Interviewer: The target is methylenetetrahydrofolate reductase from Actinomycetota: MNATDNTAAHAHASNVAMAIAMQRVGVEPILQVVCRDKNRIAQQADIMGAALHGVENICCLTGDDVTAGDEPEARRVFDLDGPQLVRLANSLKEGRYLSGRKIDPAPSLVIGAVENPATHPLDYRAQRAAKKILAGARFLQLQICYHPERLEAFVAALHLNGFTDKCAILPTVVAVKGPGPLRFMDSSVPGISVPTETIARVADADDSAEEAYQLVLEQCQHALALPGVRGLHLTDFRKDGSMSRLCTDLGIRPRSDRESRANDFALAN

The starting binder is a nanobody: QLQLVESGGGLVQAGGSMRLSCAASRNTNKYIYGWHRQAPGKQRELVAKIALSVTKYADSVKGRFTISRDNTKNTVYLQMNSLKVEDTAVYYCAADTRATDFAYWGQGTQVTVSS

Folding the sequences together gives this model.
Amino acid sequence: MNATDNTAAHAHASNVAMAIAMQRVGVEPILQVVCRDKNRIAQQADIMGAALHGVENICCLTGDDVTAGDEPEARRVFDLDGPQLVRLANSLKEGRYLSGRKIDPAPSLVIGAVENPATHPLDYRAQRAAKKILAGARFLQLQICYHPERLEAFVAALHLNGFTDKCAILPTVVAVKGPGPLRFMDSSVPGISVPTETIARVADADDSAEEAYQLVLEQCQHALALPGVRGLHLTDFRKDGSMSRLCTDLGIRPRSDRESRANDFALAN
Amino acid sequence: QLQLVESGGGLVQAGGSMRLSCAASRNTNKYIYGWHRQAPGKQRELVAKIALSVTKYADSVKGRFTISRDNTKNTVYLQMNSLKVEDTAVYYCAADTRATDFAYWGQGTQVTVSS
């Protein structure tokens, strides 16, 4: 489960505090660390502080510009870019602050990052993903993509160049219940476009909720069939218990341990 | 076990064209397929590889060779145009789910380019 860092550049409760709270109640958190709001000193403090409380999963991301949020006069930071933030987290994992000062014992970290497979030019996005993997990312959460050919091209480019051998690729699928969430993502979420025919398919169906489920199942099946994909990042916007049905229809079992409480599914393969 | 069988090799004059085929015993979108070649006295080298619709080529063959895949026939092709004498080699089809260490290999097919 993701502990987000001021989503959409709006002020929220501390993600570090939320990650620690999740850990205490037996939910395995993923601490998101963004480049937008904090310099490298604060980012190292947050990761080390969360690790002290057993938070192991770190996801590095750029974050939206402050102008998109509720405090547009806030001064953006962007001290590090995405690949540099991944390298910072990997340095801590290896037992050193960026300065070179030793950490003993080194924190137990699993470092990830994000990418959007749908944005052009594809070569730029694949190259940026590769930089994050070389910097130490071991999982890559991909933004939901309603253009299967773009997802295919992105993942195959990483795979042919050997990057998926070291890094788990986790495409996102959003379990929607109707056309409303599709329209919202198309119009309001930067970097997401939903084809008109995809929205019409769900909107024009006799049972929009069932057609949305079938779209979600098809997206899962397509993503899991791609070379180098090791699992999915599944976001549940239906909230109707259909996640159990989805696992059955995919022929996968939910893990019965702490991982089964996260919004991610990983294949046992 | 995945089995790979190459065909289509033979003798061709320089400047000519030839298409190699690799029949696979099963198909999945998760395989990477590659063509490799080995000239006498030289190390085996990657010529081209393909995953889904995405391809990669050795510099020595870019613009002359094209790798492609027909999933309905479980077959991978190497179209070789503007052949040169230095293209003379045994050509091998290879496959794996990993990008860098192919586990499955065909027996090879000889391509000889005469001047």

Where do they meet?

Designer: At a patch of target helices and loops around H159, L160 and A225, reached by all three of the nanobody's binding loops, or CDRs. Numbering is sequential along each chain, not an antibody scheme. Every structure and outcome here is computed, with nothing measured.

Interviewer: Each round is compared with the template, the best design so far. Would you keep V54G with T97E, or drop it?

Designer: Drop it; predicted binding suffers badly. In the template, V54 in CDR2 rests against target A153, A156 and L160, while the backbone of T97 in CDR3 hydrogen-bonds to target H159. The variant has no reliable placement, and neither substitution can be blamed alone.

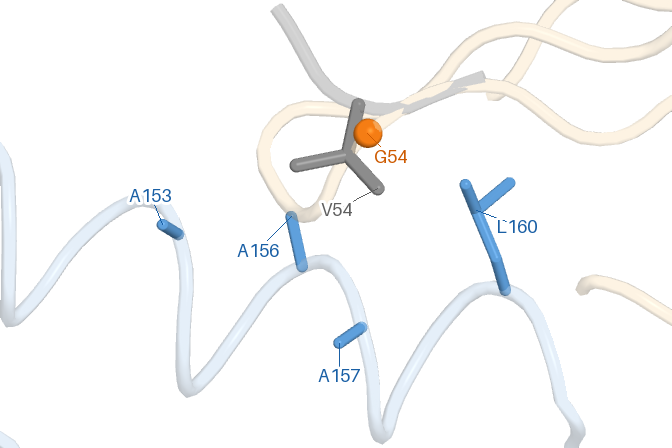
V54G laid onto the template's pose near target A153, A156, A157 and L160, with the old side chain gray, the new orange and the target's residues blue. Each close-up shows one of several predicted models, with close polar atoms joined by dashes; a bond that most other predictions lack is treated as absent in the text.

Interviewer: Is the N29L variant a stronger binder than the template?

Designer: No, it is predicted to be equivalent. In CDR1, N29 only grazes target A225 and P227. Leucine settles against A225, but binder K30 loses its hydrogen bond to the backbone of target V229, perhaps cancelling any gain.

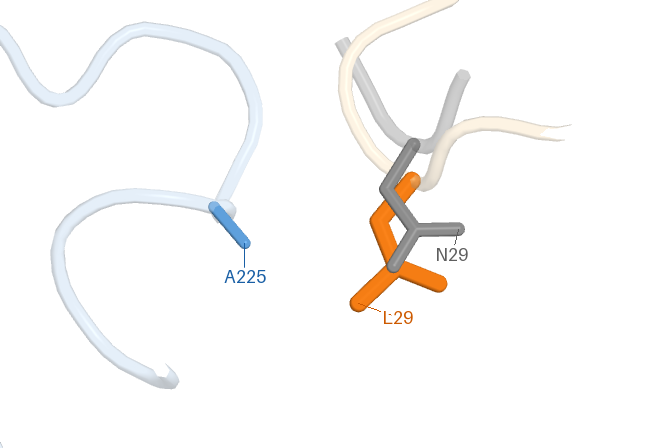
N29L beside target A225.

Interviewer: Does L52W reduce affinity?

Designer: Yes, predicted affinity falls sharply. L52 in CDR2 lies against target E152 and P227. With tryptophan, no convincing complex emerges, possibly because the double ring is too bulky for that space.

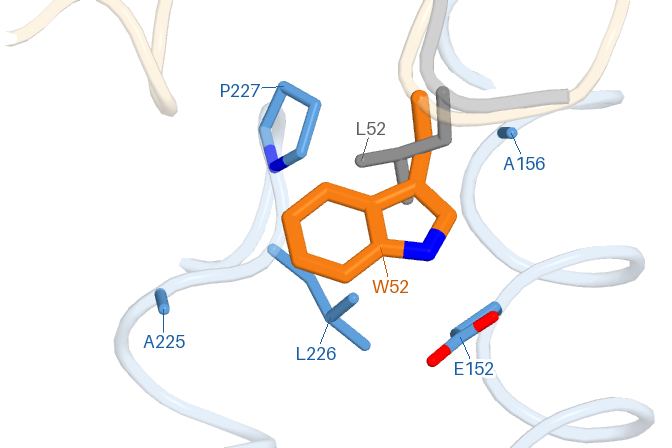
L52W with target E152, A156 and A225 to P227.

Interviewer: Would K30R with A51V make the binder better?

Designer: Probably not; predicted binding looks unchanged. Binder K30 hydrogen-bonds to the backbone of target L224 and V229, whereas this arginine only brushes that region. Valine at 51 adds target A156 and P227 to alanine's contact with L160, but binder V54 loses L160. Gains and losses may offset each other.

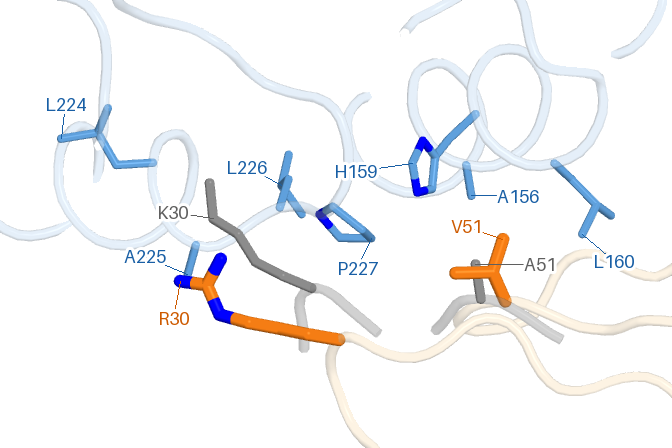
K30R and A51V with target A156, L160, L224, A225 and P227.

Interviewer: After K30I, does the nanobody bind more or less avidly?

Designer: Far less avidly, the prediction suggests, and its position becomes uncertain. Isoleucine's side chain cannot donate the hydrogen bonds that lysine makes to the target backbone, so an anchor is probably lost.

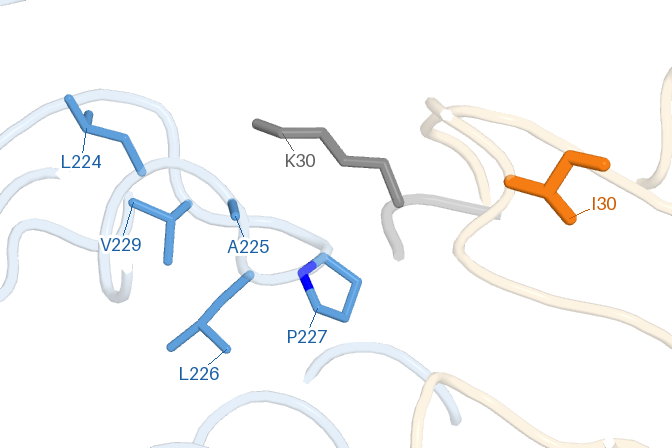
K30I laid onto the template's pose, near target L224 to P227 and V229.

Interviewer: Would you keep V54L or drop it?

Designer: Drop it; predicted binding suffers. Leucine retains target A156 and L160 but trades A153 for A157, and the backbone of binder A99 gains a hydrogen bond to target D165. Both side chains are hydrophobic, so shape seems to matter against this helix.

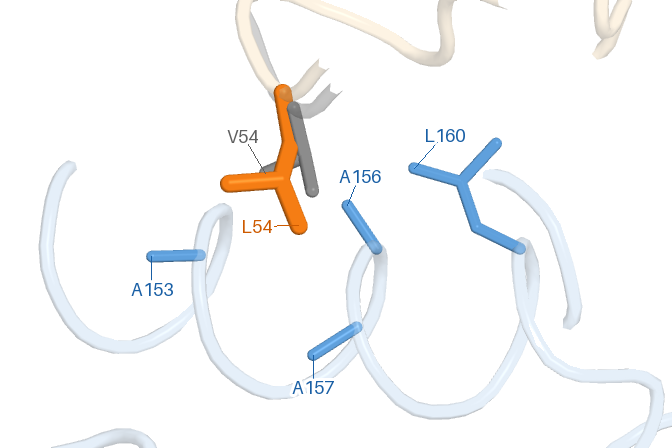
V54L with target A153, A156, A157 and L160.

Interviewer: Is the variant with T97Y and A99W stronger?

Designer: No, it is predicted to be much weaker, with no dependable binding arrangement. In the template, the T97 backbone bonds to target H159, and little A99 fits against target H159 and L160. Two large rings may crowd this close approach, though their effects cannot be separated.

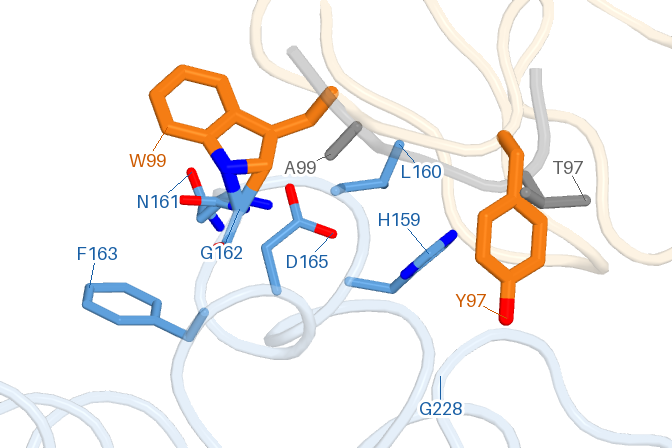
T97Y and A99W near target H159 to F163 and D165.

Interviewer: Does T97S reduce affinity?

Designer: No, computed affinity stays about the same. The bond to target H159 uses the binder's backbone, and serine preserves it. Binder K30 loses its bond to target V229 at no evident cost. The starting design remains the template.

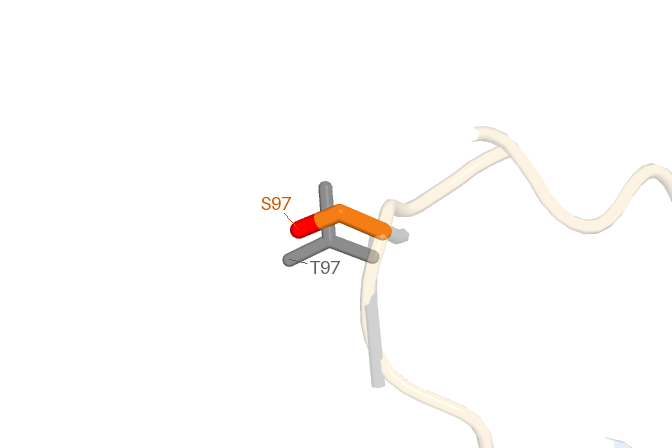
T97S, with no target residue close enough to be drawn.

Interviewer: Would V54F make the binder better?

Designer: Probably, yes; predicted binding improves, and this becomes the template. Phenylalanine keeps target A153 and A156 and exchanges L160 for E152, its flat ring plausibly suiting a helix face of small alanines. Binder K30 gains a hydrogen bond to the backbone of target L226, and the backbones of binder A99 and T100 now bond to target D165.

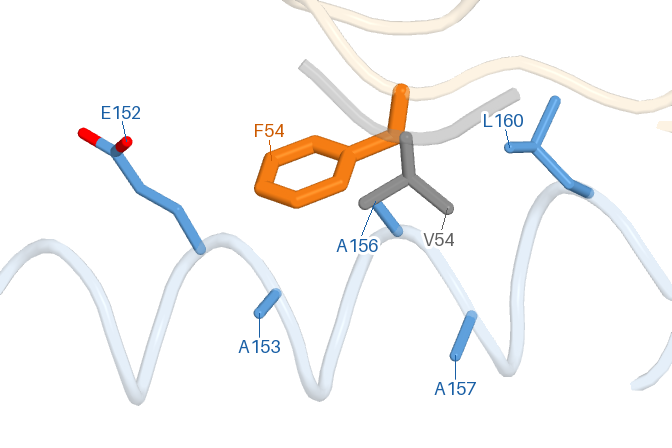
V54F with target E152, A153, A156, A157 and L160.

Interviewer: After K30R with F102W, does it bind more or less avidly?

Designer: More avidly, by prediction, so both join the template. Arginine keeps lysine's bonds to the backbone of target L224, L226 and V229 and adds a backbone-to-backbone bond with A225. Binder A99 and T100 now touch target G162, while binder K56 leaves target L160. Position 102 makes no lasting target contact before or after, but arginine cannot take sole credit for a paired change.

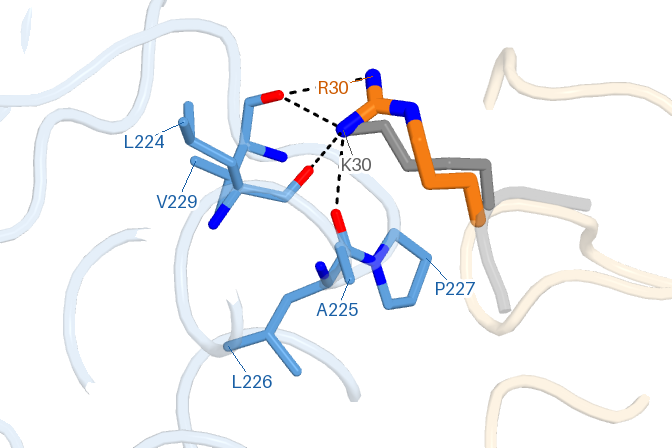
K30R with target L224 to P227 and V229.

Interviewer: Would you keep D101S or drop it?

Designer: Keep it; predicted binding improves, and it enters the template. Neither aspartate nor serine at this CDR3 position touches the target consistently, so the contacts don't explain the gain.

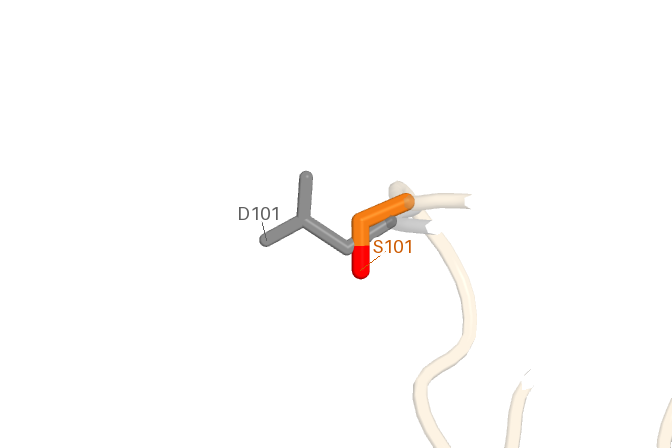
D101S, with no target residue near enough to show.

Interviewer: Is the variant with I32L and A51L stronger than the template?

Designer: No, it is modelled as weaker. Binder I32 meets target H159 and L160, but leucine there keeps only H159. At 51, leucine extends beyond alanine's contact with L160 to target A156, H159 and P227. The extra bulk may disturb the fit around L160, though either substitution could be responsible.

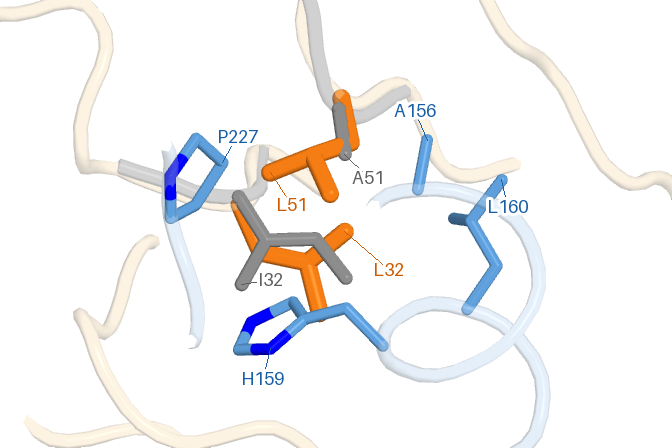
I32L and A51L with target A156, H159, L160 and P227.

Interviewer: Does R30L reduce affinity?

Designer: Yes, expected affinity drops steeply. Arginine's hydrogen bonds to the target backbone disappear, and leucine lies against target E149 instead. Binder L52 also loses target E152. As with isoleucine, a hydrocarbon side chain seems unable to replace a hydrogen-bond donor here.

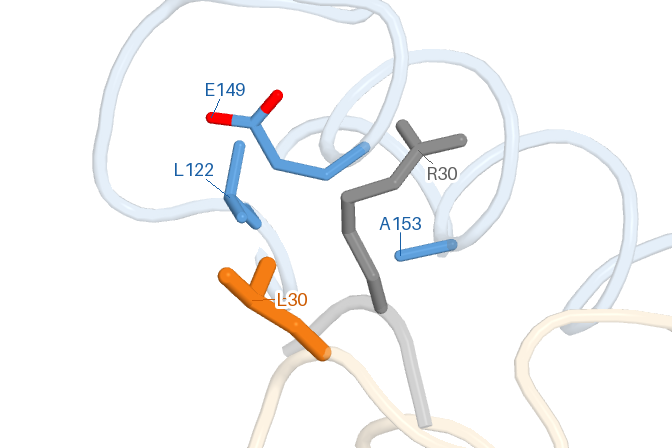
R30L with the old binder laid onto the new pose, near target L122, E149 and A153.

Interviewer: Would F54N make the binder better?

Designer: Probably not; predicted binding looks far worse. Phenylalanine spans target E152, A153 and A156, while asparagine retains only A156. A small polar amide presumably covers this largely nonpolar surface poorly.

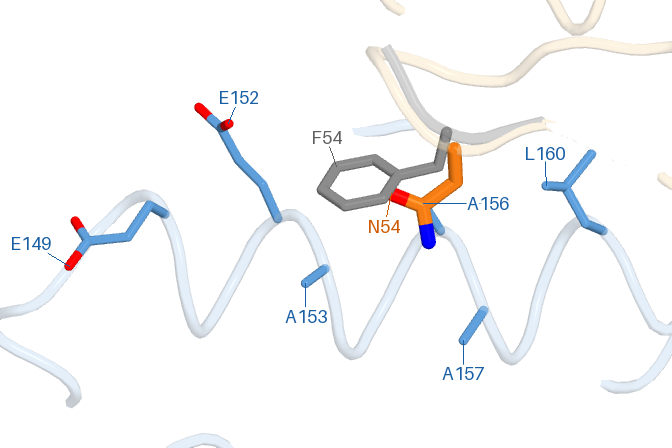
F54N with target E152, A153, A156 and L160.

Interviewer: After R30I with R98E, is binding more or less avid?

Designer: Much less avid in the prediction, with no trustworthy placement. Isoleucine removes the side chain that bonds to the target backbone. Binder R98 only skims target H159 and D165, though glutamate there might repel D165. The earlier K30I result suggests that position 30 could be enough to explain the loss.

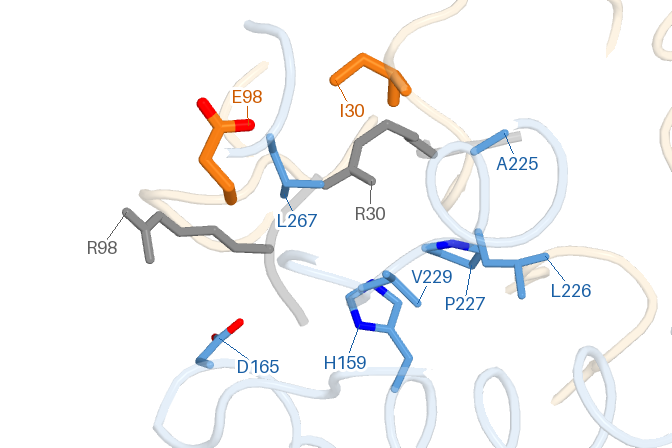
R30I and R98E laid onto the template's pose, near target H159, D165, A225 to P227 and V229.

Interviewer: Would you keep F54R or drop it?

Designer: Drop it; predicted binding suffers greatly. Arginine keeps target A153 and A156, swaps E152 for A157 and forms a salt bridge with target D123, while binder L52 gains target A156. The new charge pair apparently cannot make up for the ring's fit on the helix.

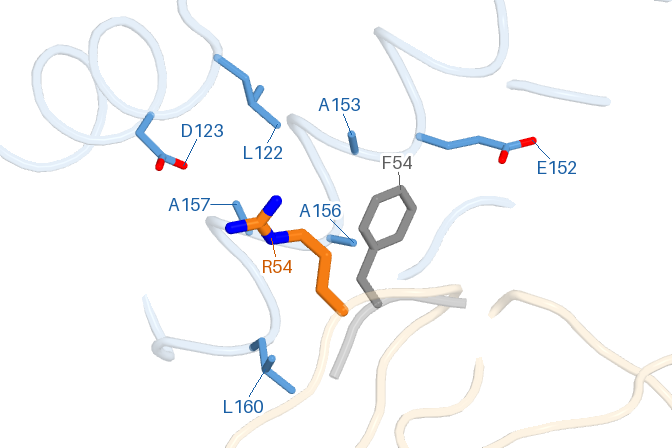
F54R with target D123, E152, A153, A156 and A157.

Interviewer: Which design comes out best overall?

Designer: The one carrying K30R, V54F, D101S and F102W, predicted to bind far better than the start, with a confidently modelled interface: QLQLVESGGGLVQAGGSMRLSCAASRNTNRYIYGWHRQAPGKQRELVAKIALSFTKYADSVKGRFTISRDNTKNTVYLQMNSLKVEDTAVYYCAADTRATSWAYWGQGTQVTVSS

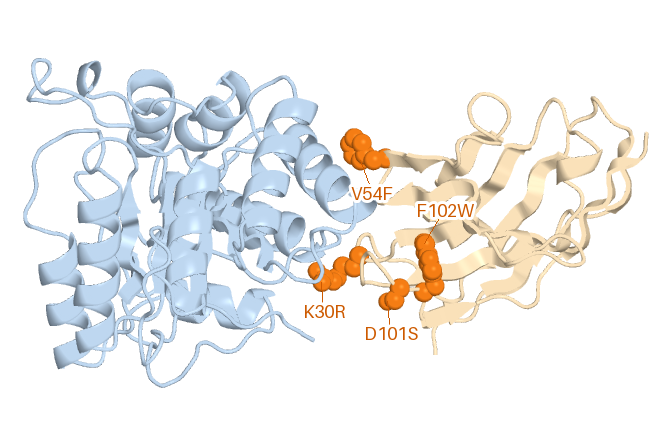
The whole final complex, with the target pale blue, the binder pale orange and the side chains that differ from the start as orange spheres.

Interviewer: What does this target want from a binder?

Designer: The predictions favor a long, positively charged hydrogen-bond donor at binder position 30, lysine or arginine, reaching the target backbone at L224, L226 and V229. At 54 they favor phenylalanine across target E152, A153 and A156, with leucine nearby at 52.

Around target L160, the best design keeps the compact, nonpolar I32 and A51, while binder K49 bonds to the L160 backbone and binder K56 to target N161. In CDR3, the small residues T97, A99 and T100 offer backbone hydrogen bonds to target H159 and D165, and serine serves about equally well at 97. Serine is also favored over aspartate at 101, for unclear reasons, while tryptophan at 102 is supported only alongside R30.

The predictions argue against leucine or isoleucine at 30, tryptophan at 52, and leucine, asparagine or arginine at 54. They also disfavor the pairs V54G with T97E, I32L with A51L, and T97Y with A99W. On this surface, extra contacts, even a salt bridge, seem to count for less than a side chain's fit.